Biochemist: The target is a SUI1 domain-containing protein from Dinophyceae, possibly just one domain of it. Its sequence is: MDFAGFEGGGGFDKSDADSNKVHIRMQQRNGRKSWTTVAGFPESVRLPKTGTVLAVDFDKILRALKKTFKTNGVLIKDAEHGSVIQLQGDIRKEVAEFLIEVTAIITKDKVMVHGA

The starting antibody Fv is: VH: EVQLQESGPSLVKPSQTLSLTCSVTGDLPDIEAISWIRKFPGNKLEYMGYINLLGITAYHPSLKSRISITRDTSKNQHYLQLSSVTTEDTATYYCANRILQYWGEGTLVTVSA VL: DIVLTQSPATLSVTPGDSVSLSCRASQSVGDNLHWYQQKSHESPRLLIKYAYRLMSGIPSRFSGSGSGTDFTLSINSVETEDFGMYFCQQGVLQVYTFGGGTKLEIK

The two are predicted to dock like this:
Amino acid sequence: MDFAGFEGGGGFDKSDADSNKVHIRMQQRNGRKSWTTVAGFPESVRLPKTGTVLAVDFDKILRALKKTFKTNGVLIKDAEHGSVIQLQGDIRKEVAEFLIEVTAIITKDKVMVHGA
Amino acid sequence: EVQLQESGPSLVKPSQTLSLTCSVTGDLPDIEAISWIRKFPGNKLEYMGYINLLGITAYHPSLKSRISITRDTSKNQHYLQLSSVTTEDTATYYCANRILQYWGEGTLVTVSA
Amino acid sequence: DIVLTQSPATLSVTPGDSVSLSCRASQSVGDNLHWYQQKSHESPRLLIKYAYRLMSGIPSRFSGSGSGTDFTLSINSVETEDFGMYFCQQGVLQVYTFGGGTKLEIK
Repeated sequence: MDFAGFEGGGGFDKSDADSNKVHIRMQQRNGRKSWTTVAGFPESVRLPKTGTVLAVDFDKILRALKKTFKTNGVLIKDAEHGSVIQLQGDIRKEVAEFLIEVTAIITKDKVMVHGA
Repeated sequence: EVQLQESGPSLVKPSQTLSLTCSVTGDLPDIEAISWIRKFPGNKLEYMGYINLLGITAYHPSLKSRISITRDTSKNQHYLQLSSVTTEDTATYYCANRILQYWGEGTLVTVSA
Repeated sequence: DIVLTQSPATLSVTPGDSVSLSCRASQSVGDNLHWYQQKSHESPRLLIKYAYRLMSGIPSRFSGSGSGTDFTLSINSVETEDFGMYFCQQGVLQVYTFGGGTKLEIK
């Protein structure tokens, strides 16, 4: 599967990794096909009051994205780059809005939408 | 389709705790945060707060000391507790999804001696 | 805390009139301003997201405009089904706020 989300402007800058930023990109594939990728979405969240670490269920997020946007998608798990969500089509803005507003796990200042 | 339904008592005495349940059915993604909103007499709306998938909450500053929003994912239910109520808490209470597209029917709660 | 001020408080019109409802924010909300309709004995209905994005199923006579602090909901040729309350809501903060509402009523 494509590694579009691991390359280019949203790469693995140490400062970006430390800030926990989410990178949303589009990659044009072979003419008319495009893909939206989400890299850096939190694998877990630490509750400030208790210190408890809660795992993020990426399979649930992927299913919700596919259903909401009526598109195909895959979850790519890479030892170097972590979990990357890949969705068919250029829906970068819509995906960013979903991840920020619907999940309420991340805030707008933690999300970078590239090329939009 | 998505349905949200509020349930609980319609009458609560001052100083008691108001407790409401929101039952969610249909195609709402499990990961979506659930909001509580109330409408006062005089048609004023107040966003009370939300709870997300991970159980993280955010509350209206004026309610922080009295409000608790919780969830039971196994039952697909969300709960609102508002302690130490007064007549000023008389309102129609709604649950809704985070982006406020799907709303429950609302339940009128009267706080009266 | 972001305060939303709606004006006028009440707007009395005859069906067929075109109207504009104002919402002003105490600080910039960018385009993160949303509009709702609430008819008697109903739950609020989302009309417009992000200042101007008309929700599916909402008649094209409704439109929104503005950014920053000044926003307008417009209804071209009001129909009898349009009477009711209209609210704006900011989505910038974790805890949303609503405007005080505009009542659209028959003259």

Where does it sit?

Structural biologist: Against two helices and nearby loops, where hydrophobic side chains lie between charged ones. All structures and binding outcomes here are computed, not measured. Numbering is sequential along each chain; antibody residues carry VH or VL, and the rest are the target's.

Biochemist: In CDR-L2, VL Tyr50 packs on Glu97 and hydrogen-bonds to Glu101, while VL Arg53 salt-bridges Glu97. Does VL p.Tyr50Asp + p.Arg53Lys compromise binding relative to the starting template?

Structural biologist: Yes, predicted binding is weaker, and no reliable pose emerges. An aspartate facing glutamates may be repelled, though the lysine could contribute too.

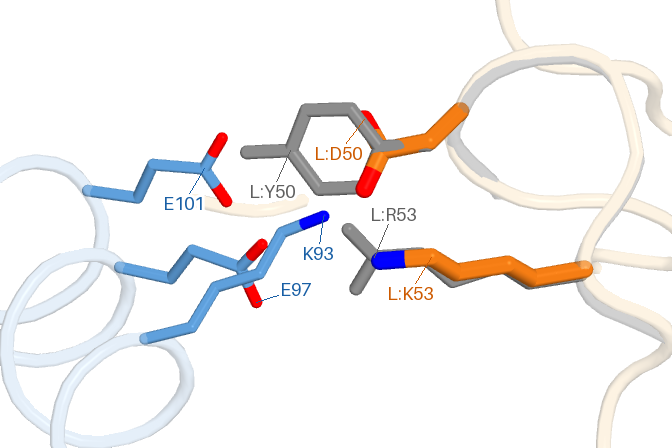
VL p.Tyr50Asp + p.Arg53Lys on the template's pose near Glu97 and Glu101, with old side chains gray, new ones orange and target residues blue. Here and below, any dashes link polar atoms that lie close in one sampled model; only those that persist from model to model count as bonds in the text.

Biochemist: VH Ala33 makes a backbone hydrogen bond with Val102, and VH Leu54 rests on the target's Val45, Leu54 and Ile105. Does VH p.Ala33Trp + p.Leu54Lys gain binding?

Structural biologist: No, it loses a great deal in the model, and its placement is uncertain. Tryptophan may crowd a close backbone approach, and lysine brings charge to a hydrophobic patch.

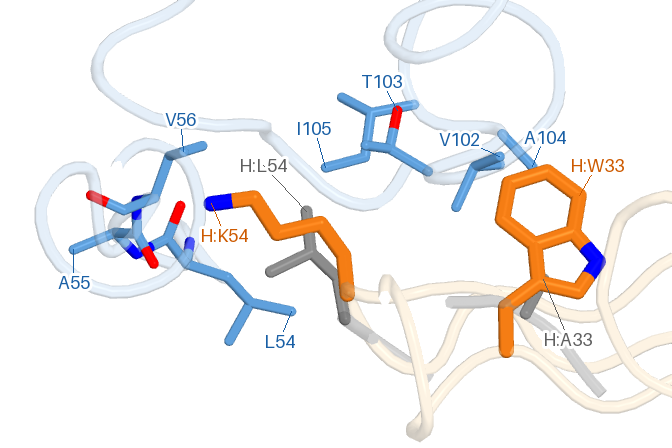
VH p.Ala33Trp + p.Leu54Lys on the template's pose, near Val102 and Ile105.

Biochemist: VH Asp27 salt-bridges Lys67, and VH Ile99 in CDR-H3 grazes Glu101 and Val102. Would VH p.Asp27Arg + p.Leu54Phe + p.Ile99Leu bind less well?

Structural biologist: No, about as well, by prediction. The pose shifts and the salt bridge goes, but VH Phe54 packs on Ile61, Thr103 and Ile105, and VH Leu99 on Glu97 and Val102. Gains and losses may cancel.

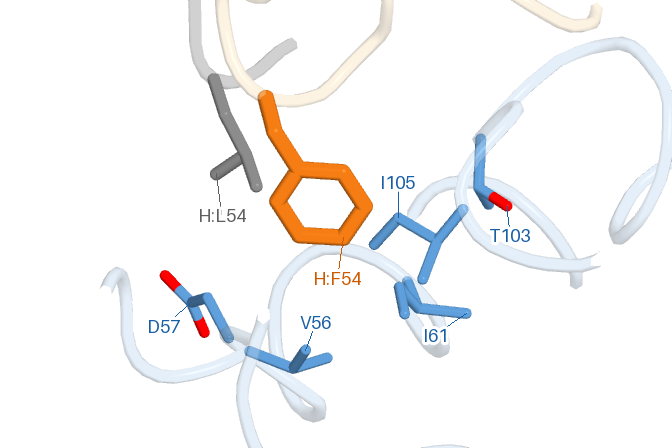
VH p.Leu54Phe near Ile61, Thr103 and Ile105, with the template laid onto the new pose.

Biochemist: VH Ile31 nestles against Ile61, Ala64, Phe98 and Thr103, and VH Tyr50 against Ala104. Tell me whether VH p.Ile31Val + p.Ala33Leu + p.Tyr50Leu affects binding.

Structural biologist: It seems to: modelled binding weakens, with no dependable pose. Smaller side chains at VH 31 and 50 could leave gaps, while VH 33 again gains bulk.

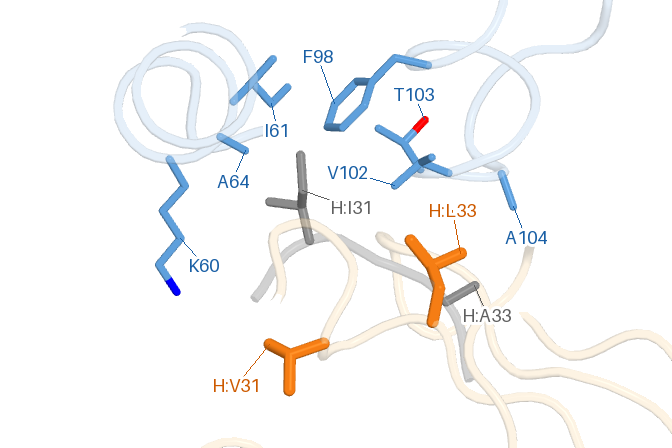
VH p.Ile31Val + p.Ala33Leu on the template's pose, near Ile61, Phe98 and Val102.

Biochemist: VH Glu32 packs on Val102, VH Asn52 hydrogen-bonds to the Ala104 backbone, and VL Asn32 brushes Glu101. Does VH p.Glu32Ile + p.Asn52Leu + VL p.Asn32Arg reduce the hold?

Structural biologist: Yes, the predicted hold is reduced, and the pose is unresolved. Leucine cannot make asparagine's side-chain hydrogen bond, which is one possible cause.

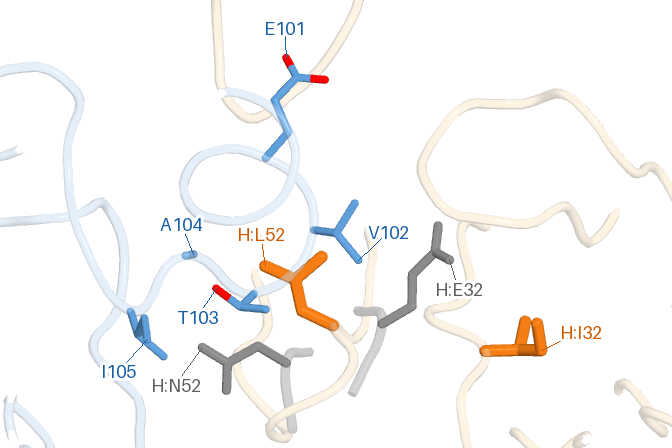
VH p.Glu32Ile + p.Asn52Leu near Val102 and Ala104.

Biochemist: VH Asp30 only skims Lys60. Following VH p.Asp30Gln + p.Ile31Met + p.Asn52Tyr, how does binding compare?

Structural biologist: It is computed to be far worse, without a trustworthy pose. Methionine may fit the hydrophobic patch poorly, and tyrosine may be too large beside the target's backbone.

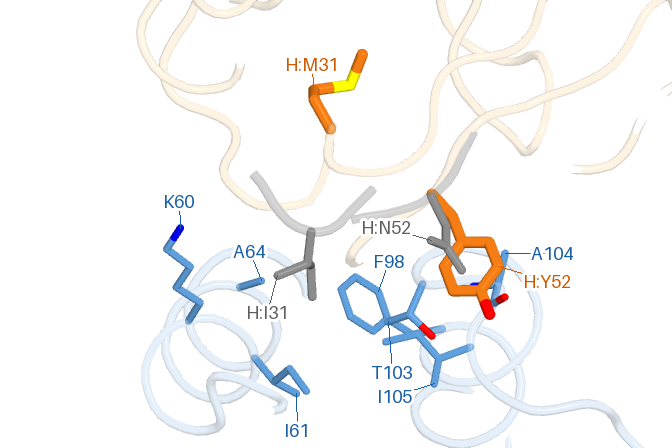
VH p.Ile31Met + p.Asn52Tyr on the template's pose, near Ile61, Phe98 and Ala104.

Biochemist: Back to the residues on Ala104, the Val45 patch and Glu97. Does VH p.Tyr50Gln + p.Leu54Met + VL p.Tyr50Glu compromise binding?

Structural biologist: Yes, the prediction is poorer, and no pose is convincing. Losing both aromatic rings probably costs packing, and another acid approaches the target's glutamates.

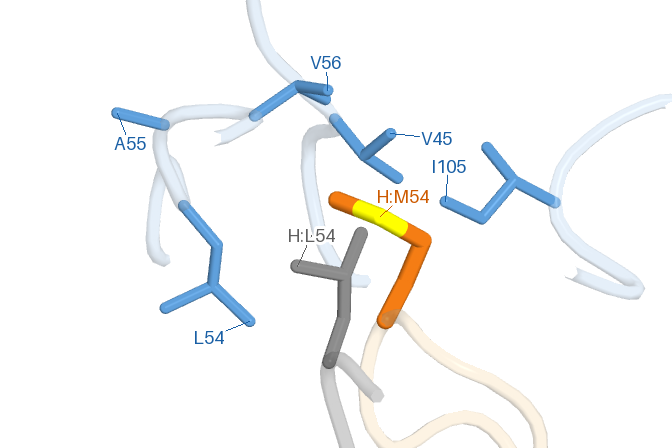
VH p.Leu54Met on the template's pose, near the target's Val45, Leu54 and Ile105.

Biochemist: VH Leu53 in CDR-H2 and VL Leu93 and Gln94 in CDR-L3 have no stable target contacts. Is VH p.Leu53Phe + VL p.Leu93Glu + p.Gln94Leu a gain-of-binding variant?

Structural biologist: Yes, it gains predicted binding and becomes the template. VH Phe53 reaches Ile61, Thr103 and Ile105, VL Leu94 meets Thr107, and VL Glu93 makes no lasting contact. Added hydrophobic packing is the likely benefit, though no substitution is isolated.

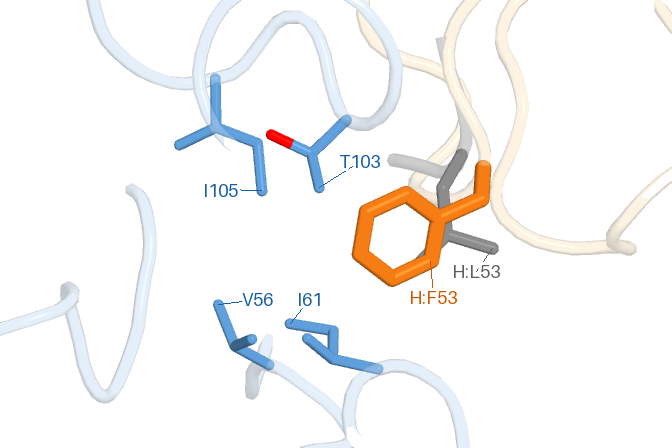
VH p.Leu53Phe near Ile61, Thr103 and Ile105.

Biochemist: VH Asn52 still bonds to the Ala104 backbone, and VL Leu94 now lies on Thr107. Would VH p.Asn52Ile + VL p.Leu94Tyr bind less well?

Structural biologist: Yes, less well in the model. VH Ile52 packs on Ala104 and Ile105 without the hydrogen bond, VL Tyr94 loses steady contact, and the VL Tyr50 bond to Glu101 goes. Packing may be a poor substitute for that backbone bond.

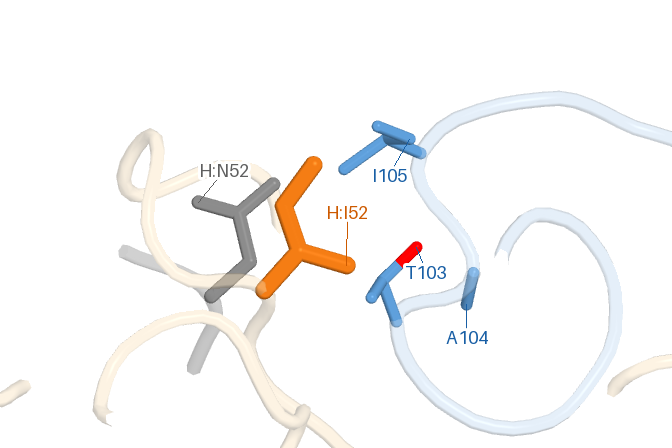
VH p.Asn52Ile near Thr103, Ala104 and Ile105.

Biochemist: VH Leu28 in CDR-H1 has no consistent target contact. Does VH p.Leu28Asn affect binding?

Structural biologist: It seems to: predicted binding improves, making this the template. The asparagine only grazes Lys67 and Thr68, but the pose shifts. VH Phe53 gains Lys60 and the backbone of framework VH Ile67 bonds to Lys49, while VH Asp27 loses its salt bridge. The benefit is probably indirect.

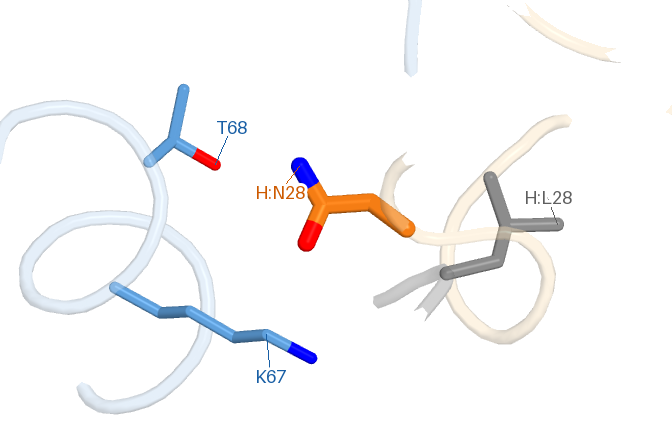
VH p.Leu28Asn near Lys67 and Thr68.

Biochemist: VH Ile99 now packs on Glu101. Does VH p.Ile99Val reduce the hold?

Structural biologist: Yes, the modelled hold is reduced. Valine still packs on Glu101, although the pose moves. The contacts don't explain the loss.

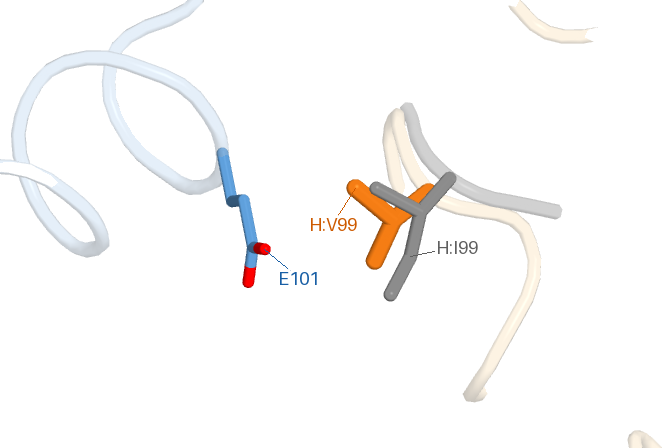
VH p.Ile99Val beside Glu101.

Biochemist: VH Glu32 lies against Val102, while VH Ile34 makes no steady target contact. How does VH p.Glu32Gly + p.Ile34Trp compare?

Structural biologist: It is predicted to bind better and becomes the template. Glycine scarcely reaches Val102, tryptophan stays off the target, and VH Phe53 loses Ile61. CDR-H1 may settle differently, but the contacts offer no explanation.

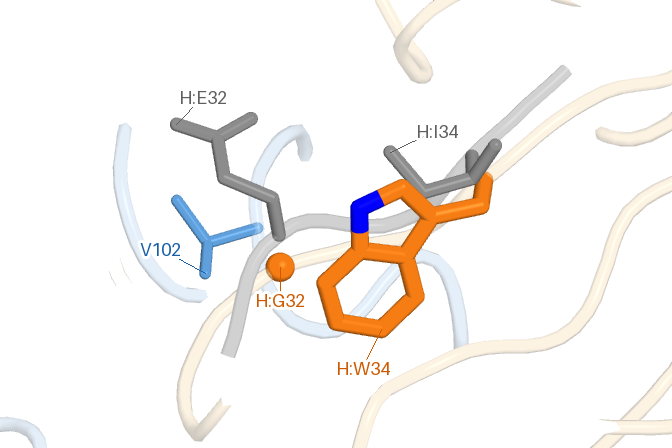
VH p.Glu32Gly + p.Ile34Trp near Val102.

Biochemist: VH Ile99 remains on Glu101, and VL Val92 brushes Thr107. Does VH p.Ile99Ser + VL p.Val92Ala compromise binding?

Structural biologist: No, it's a predicted improvement, and is carried forward. VH Ser99 only skims Glu101, and VL Ala92 skims Thr107 and Asp109. Elsewhere VH Asp30 salt-bridges Lys67, VH Ile31 packs on it, and VH Phe53 regains Ile61, though the light chain loses contacts with Glu101 and Ile105. The pair may let the heavy chain seat better; given the valine result, shrinking VH 99 is no general rule.

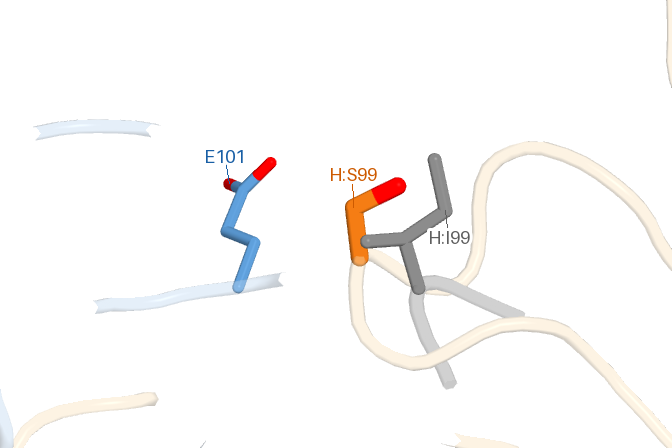
VH p.Ile99Ser beside Glu101.

Biochemist: VH Phe53 now spans Lys60, Ile61, Ala64, Val102 and Thr103. VL Gly91 grazes Thr107, and VL Leu94 covers Ile106 and Thr107. Does VH p.Phe53Ala + VL p.Gly91Phe + p.Leu94Phe gain binding?

Structural biologist: No, the computed loss is large. In a shifted pose, VH Ala53 contacts only Thr103 and Ile105, VL Phe91 has no stable contact, and VL Phe94 moves to Asp2. The Lys67 salt bridge also breaks. Removing the central ring probably hurts, and the new rings may fit badly.

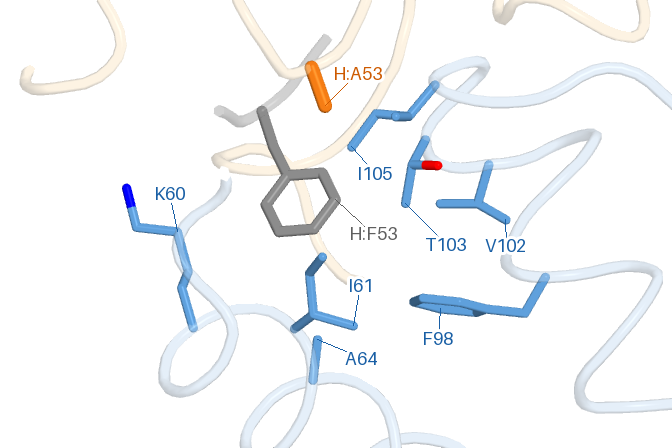
VH p.Phe53Ala near Lys60, Ile61, Ala64 and Thr103.

Biochemist: VH Thr57 lightly touches Pro48, VH Ser99 skims Glu101, and VL Tyr50 now packs on Lys108. Would VH p.Thr57Pro + p.Ser99Leu + VL p.Tyr50Arg bind less well?

Structural biologist: Yes, far less well, by prediction. VH Pro57 grazes Glu7 and Pro48, and VH Leu99 packs on Glu101, but VL Arg50 loses contact. The pose shifts, and VH Tyr50 and Asn52 lose their bonds to the target's backbone. Proline may distort CDR-H2, and arginine may be repelled by Lys108.

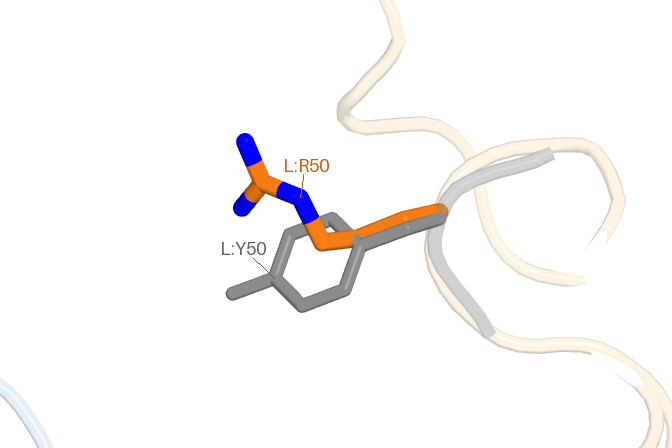
VL p.Tyr50Arg, with the template laid onto the new pose and no target residue close enough to draw.

Biochemist: Which design comes out best?

Structural biologist: The one carrying VH p.Leu28Asn + p.Glu32Gly + p.Ile34Trp + p.Leu53Phe + p.Ile99Ser + VL p.Val92Ala + p.Leu93Glu + p.Gln94Leu. It is predicted to bind far better than the start, with a confidently modelled interface: VH: EVQLQESGPSLVKPSQTLSLTCSVTGDNPDIGAWSWIRKFPGNKLEYMGYINFLGITAYHPSLKSRISITRDTSKNQHYLQLSSVTTEDTATYYCANRSLQYWGEGTLVTVSA VL: DIVLTQSPATLSVTPGDSVSLSCRASQSVGDNLHWYQQKSHESPRLLIKYAYRLMSGIPSRFSGSGSGTDFTLSINSVETEDFGMYFCQQGAELVYTFGGGTKLEIK

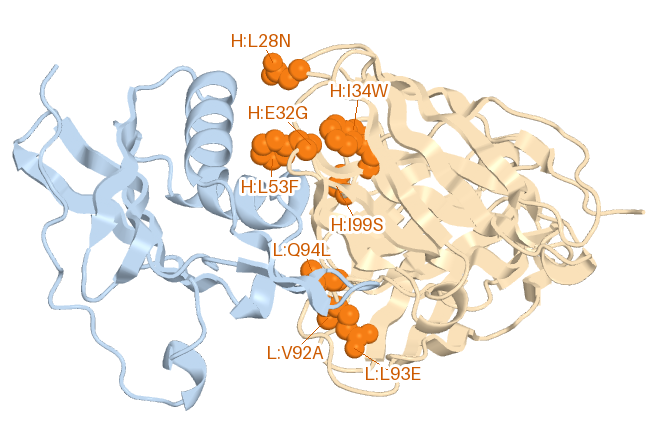
The final complex, with the target pale blue, the antibody pale orange and side chains differing from the start as orange spheres.

Biochemist: So what does this target want?

Structural biologist: The predictions favor a hydrophobic center: phenylalanine at VH 53 against Ile61, Ala64 and Val102, isoleucine at VH 31 against Ala64 and Phe98, and aliphatic support from VH Leu54 and Ile56. Beside it, VH Asn52 and Tyr50 hydrogen-bond to the backbone of Thr103 and Ala104, and VL Leu94 covers Ile106 and Thr107. Opposite charges pair around the rim: VH Asp30 with Lys67, VL Asp31 with Lys108, and VL Lys49 with Glu97 and Glu101. Away from the main contacts, they favor asparagine at VH 28.

They disfavor bulk at VH 33, replacing VH Asn52 or VH Tyr50, charge at VL 50, and aromatic rings at VL 94. Those cautions all come from combined substitutions, so each remains an inference.